# Fitting a minibinder to a PIN domain-containing protein

The target, from a PIN domain-containing protein of Verrucomicrobiota: MRLLDSNVVIYATQPSNAWLRGDMLSQPFAISQATRVEVLGWHRITPEDLRDLETFLEAGILLSITDAIADRAMRLRQEKKMSLGDAFIAATALEFDCELVTRNTDDYKHIAGLRLLNPFDQMPAALS

The starting minibinder, 90 residues long: MSEEEKIKIAKKLLKKLKKEFEKAKKKFKKGELSFEEIFKILEKLRKKLGKIVEEYNIPEIDKEVQKRVKELHKFYMEVKKEEREEKKKQ

Predicted starting complex, target first:
Amino acid sequence: MRLLDSNVVIYATQPSNAWLRGDMLSQPFAISQATRVEVLGWHRITPEDLRDLETFLEAGILLSITDAIADRAMRLRQEKKMSLGDAFIAATALEFDCELVTRNTDDYKHIAGLRLLNPFDQMPAALS
Amino acid sequence: MSEEEKIKIAKKLLKKLKKEFEKAKKKFKKGELSFEEIFKILEKLRKKLGKIVEEYNIPEIDKEVQKRVKELHKFYMEVKKEEREEKKKQ
Repeated sequence: MRLLDSNVVIYATQPSNAWLRGDMLSQPFAISQATRVEVLGWHRITPEDLRDLETFLEAGILLSITDAIADRAMRLRQEKKMSLGDAFIAATALEFDCELVTRNTDDYKHIAGLRLLNPFDQMPAALS
Repeated sequence: MSEEEKIKIAKKLLKKLKKEFEKAKKKFKKGELSFEEIFKILEKLRKKLGKIVEEYNIPEIDKEVQKRVKELHKFYMEVKKEEREEKKKQ
């Protein structure tokens, strides 16, 4: 199962990224509660963006932050500087055995056992 | 092809996929489909819905597809729950 990071969710709702949105919708995907907070909790979010993001996220599976995920996120942050959001998303992917979908694979490459997918490596040539 | 022509074609395809979804639900509820068979149909329908978003890239169509994917996912989870409950009886 694919776990989407916050940036991939944002990119998928942009009009120019129908190829990404279509690919994400074509298979089951999950998001962390941390991602939901980060994406929907932005203080400058417009009503239109909120509606588009909520609609997209409702097509996916929402994964709760469990004690096990929080414990793992703490260990990840002890090993290397990570934002709270990145640590929760990586910990969620490990605990649920998800492939983490992110444009910033370099941010996660140090994490053993974490499978990474950059969907922009598969961008259709027709967009060029 | 004009955007109006694309919308007409995409709406016709969405209507066809909705009929396929409703038919699959009825067959499953009648016991004519196994759990594996209904999951395979739902996965195939979801893939077709995602392809419509990419192919047409029209906001009205995108929102309809996302609504359909949500409905399809809800039913998928209901079937998953039934499968788990059936395993508990054995």

The binder's second and third helices lie against a mostly helical site. There the target offers hydrophobic side chains (Trp19, Leu25, Ile61), charged ones (Arg21, Glu58) and exposed backbone. All structures here are models, and every effect on binding is predicted from them, not measured. Each mutant is made from the running best, initially the starting design.

## The surface around target Leu25 and Arg21

Binder Val69, in helix 3, rests against target Leu25. Would asparagine in its place make binding worse or better? Far worse, the prediction says. Asn69 hydrogen-bonds to the backbone of Leu25, but binder Arg46 and Gln66 lose bonds to the target's backbone. A polar contact seems a poor exchange for hydrophobic packing here.

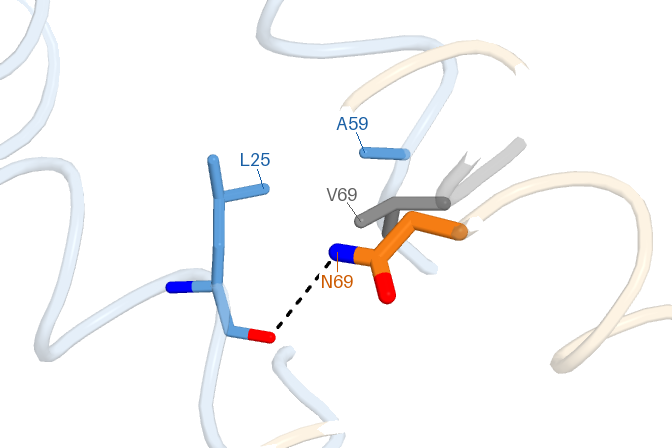
Asparagine (orange) in place of Val69 (gray), with target Leu25 and Ala59 in blue. Only one of the repeated predictions is pictured each time, with dashes for its possible hydrogen bonds; a bond that most other predictions lack is treated as absent in the text.

Asn57, in the binder's loop between helices 2 and 3, touches target Ala18. How should a mutant with lysine there rank against the running best? Below it in predicted binding. Lys57 only grazes Ala18, which suggests that the shorter, neutral side chain fits better.

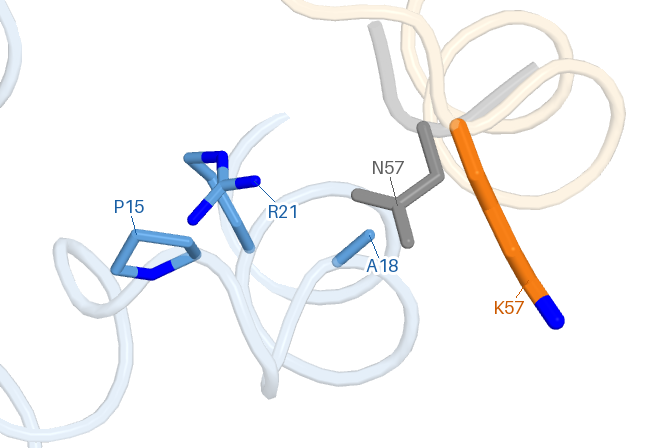
Lysine in place of Asn57, near target Pro15, Ala18 and Arg21.

Binder Arg46, in helix 2, lies on target Ser26 and Gln27 and hydrogen-bonds to the backbone of Leu25, Gln27 and Ala59. Is a mutant with lysine in its place worse at binding? Yes, it is predicted to be far worse. No reliable bound arrangement emerges. Lysine keeps the charge, so the loss may lie in arginine's broad, flat end, which can both pack and donate hydrogen bonds.

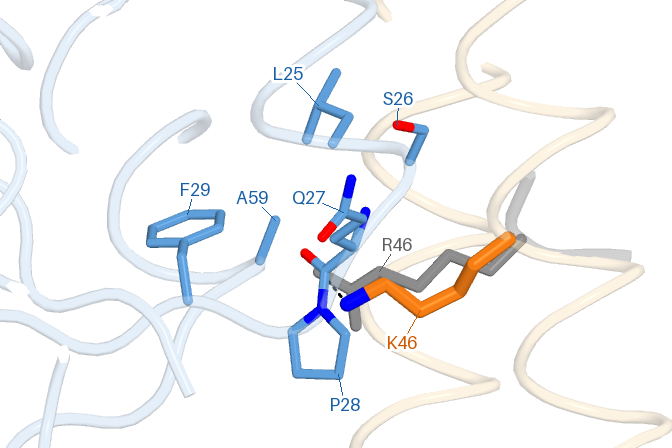
Lysine in place of Arg46, with target Leu25 through Phe29 and Ala59.

Binder Val53 sits against target Arg21 and Gly22. Does glutamine in its place make the binder less effective? Yes, much less in the model, which cannot settle on a placement. Glycine lets helix 2 come close, probably leaving little room for a longer, polar side chain.

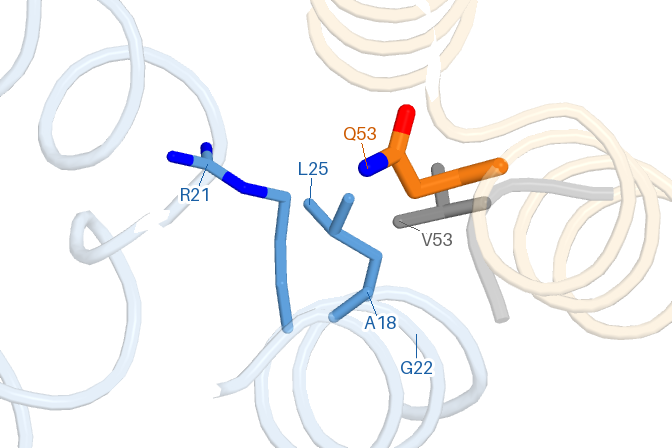
Glutamine in place of Val53, with target Ala18, Arg21, Gly22 and Leu25.

Binder Val65, in helix 3, only brushes target Leu25. Would glutamate there weaken or strengthen binding? Predicted binding weakens greatly, and the docking becomes uncertain. Even a marginal position may be too sheltered from water to hold a charge beside leucine.

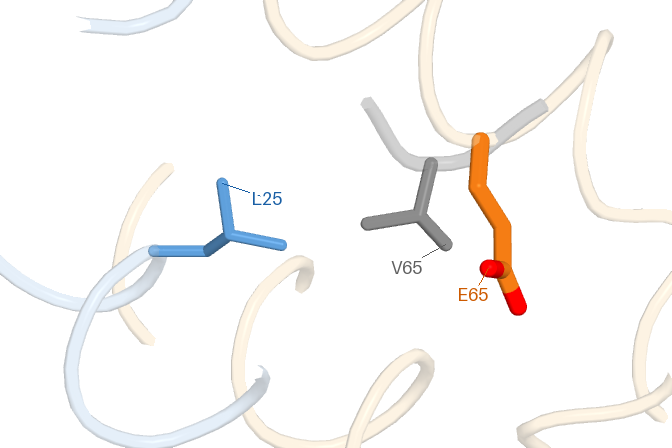
Glutamate in place of Val65, overlaid on the earlier design's pose beside target Leu25.

Binder Glu54 leans on target Trp19, and binder Asp62 forms a salt bridge with target Arg21. Where should a mutant with asparagine in place of Glu54 and tyrosine in place of Asp62 rank? Far below the running best, by prediction. It yields no trustworthy complex. Losing the salt bridge is a plausible cause, but the substitutions cannot be judged separately.

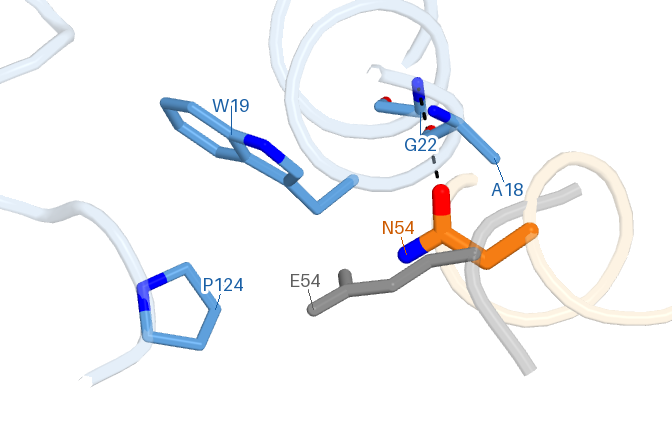
Asparagine in place of Glu54, with target Ala18, Trp19 and Gly22.

Now take asparagine in place of Val53, which meets target Arg21 and Gly22, and glutamine in place of Glu54, which meets target Trp19. Is this mutant worse at binding? Yes, far worse as computed. Gln54 still touches Trp19, but Asn53 keeps only Gly22, and binder Asn57 and Gln66 lose contacts too. Since glutamine at 53 also fares badly, suspicion falls on replacing that valine with a polar residue.

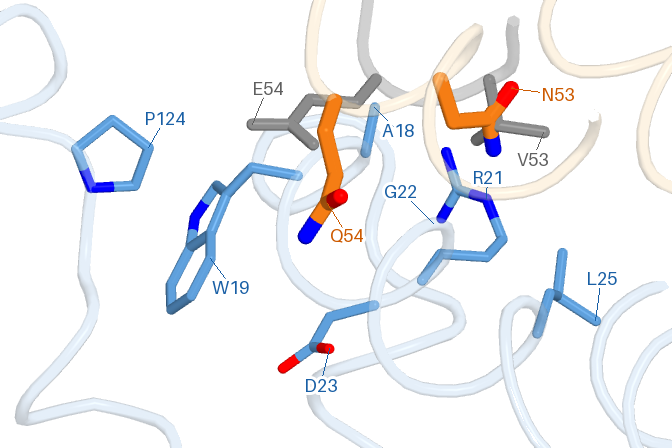
Asparagine in place of Val53 and glutamine in place of Glu54, with target Trp19, Arg21 and Gly22.

Binder Asp62 pairs with target Arg21, while binder Gln66 touches target Leu25 and Thr55 and bonds to the backbone of Phe56. Do glutamate in place of Asp62 and proline in place of Gln66 make the binder less effective? Yes, a large loss is predicted. The salt bridge survives, but Pro66 reaches only Thr55. Proline is the likelier culprit, as it is short and tends to disrupt helices.

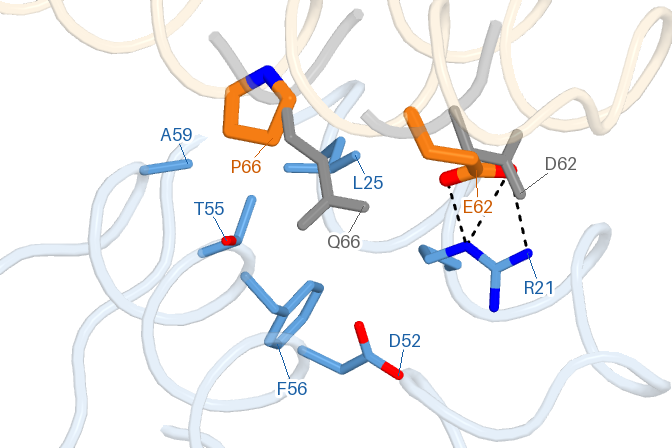
Glutamate in place of Asp62 and proline in place of Gln66, with target Arg21, Leu25, Thr55 and Phe56.

Return to binder Val69 and its contact with target Leu25. Would glutamate in its place hurt or help? It is expected to hurt binding badly. No convincing complex forms in the model, presumably because burying a carboxylate against leucine is costly.

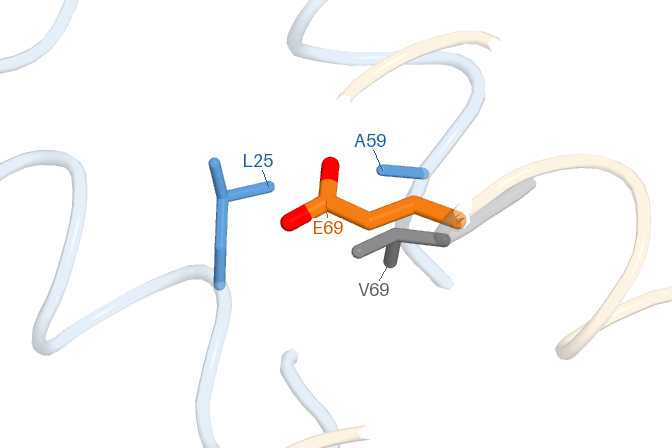
Glutamate in place of Val69, overlaid on the earlier design's pose near target Leu25 and Ala59.

## The flanks at target Trp19, Glu58 and Ile61

Binder Glu54 lies against target Trp19, whereas binder Glu83 has no lasting contact with the target. How should glutamine in place of Glu54, with aspartate in place of Glu83, rank? Above the starting design in predicted binding, so this mutant becomes the running best. Gln54 keeps the packing, adds a hydrogen bond to the backbone of Trp19 and reaches target Gly22. Unlike glutamate, an amide can donate to a backbone carbonyl. That probably explains the gain, since Asp83 stays out of contact, though neither substitution is tested alone.

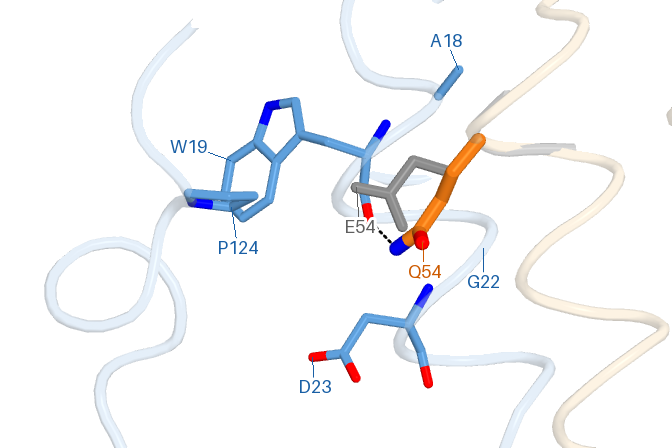
Glutamine in place of Glu54, with target Ala18, Trp19, Gly22 and Asp23.

Binder Val69 covers target Leu25, and binder Lys70 forms a salt bridge with target Glu58. Is a mutant with alanine in place of Val69 and arginine in place of Lys70 worse? Yes, its modelled binding is weaker. Arg70 keeps the bridge and rests on Glu58, but Ala69 scarcely reaches target Leu25 and Ala59. The smaller side chain likely leaves a gap.

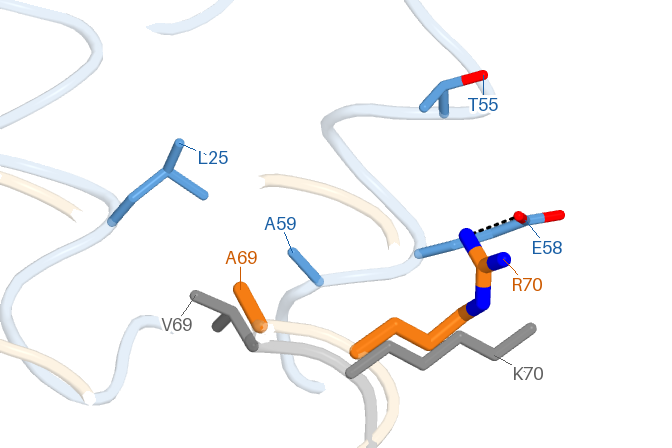
Alanine in place of Val69 and arginine in place of Lys70, with target Leu25, Glu58 and Ala59.

Further along helix 3, binder His73 touches target Ile61. Would asparagine in its place make binding worse or better? Better, by prediction, and Asn73 is carried forward. It hydrogen-bonds to the backbone of target Ala59, while binder Gln66, Val69 and Tyr76 gain packing on target Phe56, Ala59 and Pro28, respectively. The smaller residue may let the helix settle closer, outweighing the loss of binder Arg46's bonds to target Leu25 and Ala59.

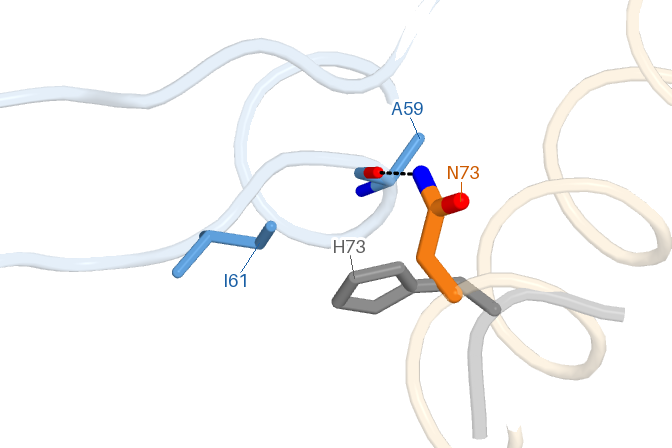
Asparagine in place of His73, with target Ala59 and Ile61.

## Across the binder's helices

Binder Arg46 now lies along target Leu25 through Pro28, binder Asn57 touches target Ala18, and binder Asn73 bonds to target Ala59. Where does a mutant rank with tyrosine in place of Arg46, tryptophan in place of Asn57 and histidine in place of Asn73? Far below the running best in computed binding. Its placement is too uncertain for contacts to explain why. Restoring histidine may undo the earlier gain, and tryptophan may crowd the loop.

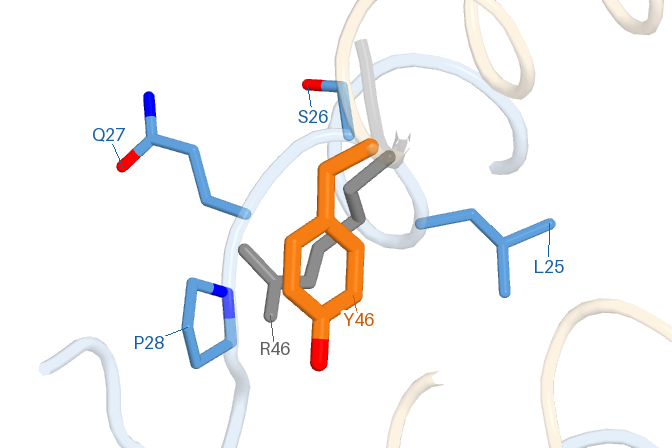
Tyrosine in place of Arg46, overlaid on the earlier design's pose with target Leu25 through Pro28.

Binder Gly50 skims target Gly22, Leu25 and Ser26, and binder Gln54 engages target Trp19 and Gly22. Do aspartate in place of Gly50 and alanine in place of Gln54 make the binder less effective? Yes, far less, according to the prediction, which finds no dependable fit. Alanine cannot make glutamine's hydrogen bond, and aspartate may push a charge into a tight space. Either could be responsible.

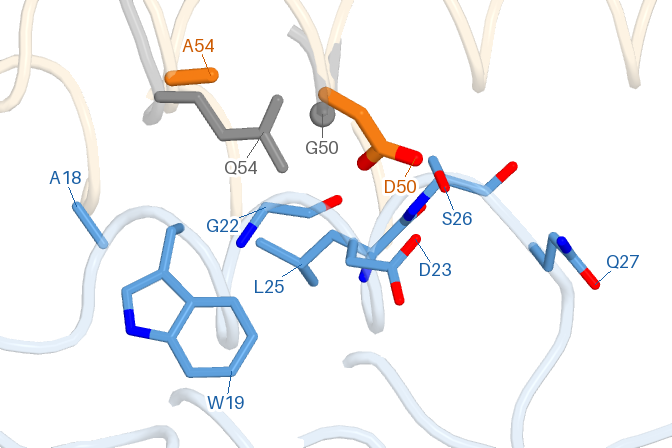
Aspartate in place of Gly50 and alanine in place of Gln54, overlaid on the earlier design's pose with target Trp19, Gly22, Leu25 and Ser26.

Consider lysine in place of Glu20, phenylalanine in place of Arg46 and methionine in place of Gln66. Binder Glu20, in helix 1, has no steady partner on the target, Arg46 covers target Leu25 through Pro28, and Gln66 meets target Leu25, Thr55 and Phe56. Is this mutant worse at binding? No, it is predicted to be better, and all three substitutions enter the running best.

Met66 gives up glutamine's bond to the backbone of target Phe56 but extends its packing to target Arg21 and Ala59. Phe46 lies over target Ser26 through Pro28, and Lys20 remains out of contact. Binder Asn57 gains hydrogen bonds to target Arg21 and the Pro15 backbone, while binder Lys70 loses its salt bridge. Broader hydrophobic packing plausibly helps, but no single substitution can take the credit.

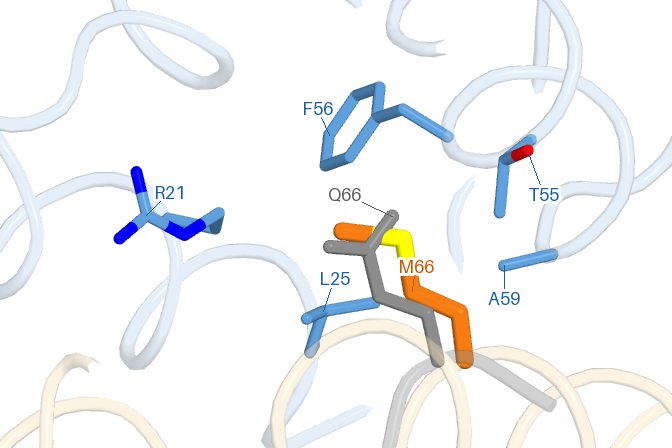
Methionine in place of Gln66, with target Arg21, Leu25, Thr55, Phe56 and Ala59.

Binder Ile9, Lys44 and Phe75, one in each helix, make no consistent contact with the target. Do glutamate, arginine and leucine in their respective places make the binder less effective? No, predicted binding is about equal, and the running best stays. The new side chains also sit outside the interface, which probably explains the indifference.

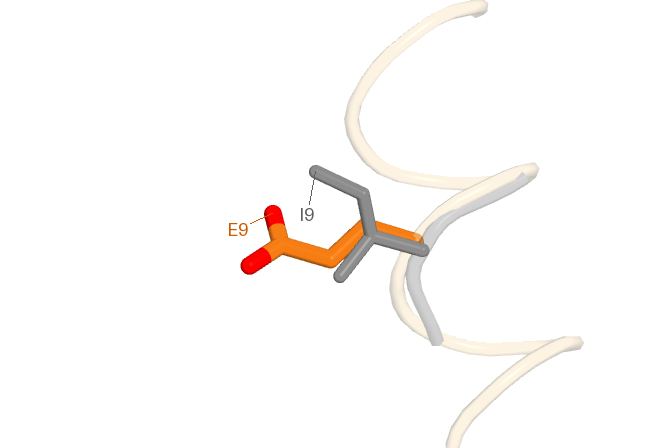
Glutamate in place of Ile9, with no target residue near enough to draw.

## What the target wants from a binder

The best design overall: MSEEEKIKIAKKLLKKLKKKFEKAKKKFKKGELSFEEIFKILEKLFKKLGKIVQEYNIPEIDKEVMKRVKELNKFYMEVKKEDREEKKKQ

It carries Lys20, Phe46, Gln54, Met66, Asn73 and Asp83. Its interface is modelled with confidence, and it is predicted to bind far better than the starting design.

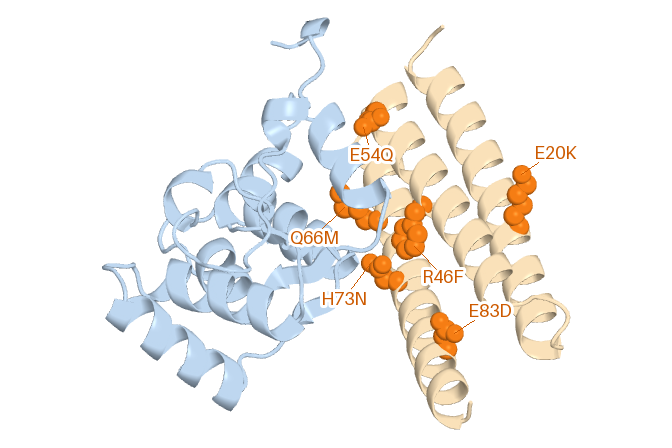
The final complex, with the target pale blue, the binder pale orange and the changed side chains as orange spheres.

The predictions favor a hydrophobic center: binder Val53 against target Arg21 and Gly22, and binder Val65, Met66 and Val69 around target Leu25. Nearby they favor neutral amides that reach the target's backbone, with Gln54 at target Trp19, Asn57 at target Pro15 and Asn73 at target Ala59. Binder Asp62 keeps its salt bridge to target Arg21, and position 46 accommodates arginine or phenylalanine over target Ser26 and Gln27. The support for Phe46, Gln54 and Met66 comes only from combined substitutions.

On the binder, the predictions argue against polar side chains at 53 and 69, a negative charge at 65, and lysine at 46 or 57. Less certainly, they also disfavor shrinking Val69, putting proline at 66 and replacing Gly50 with aspartate.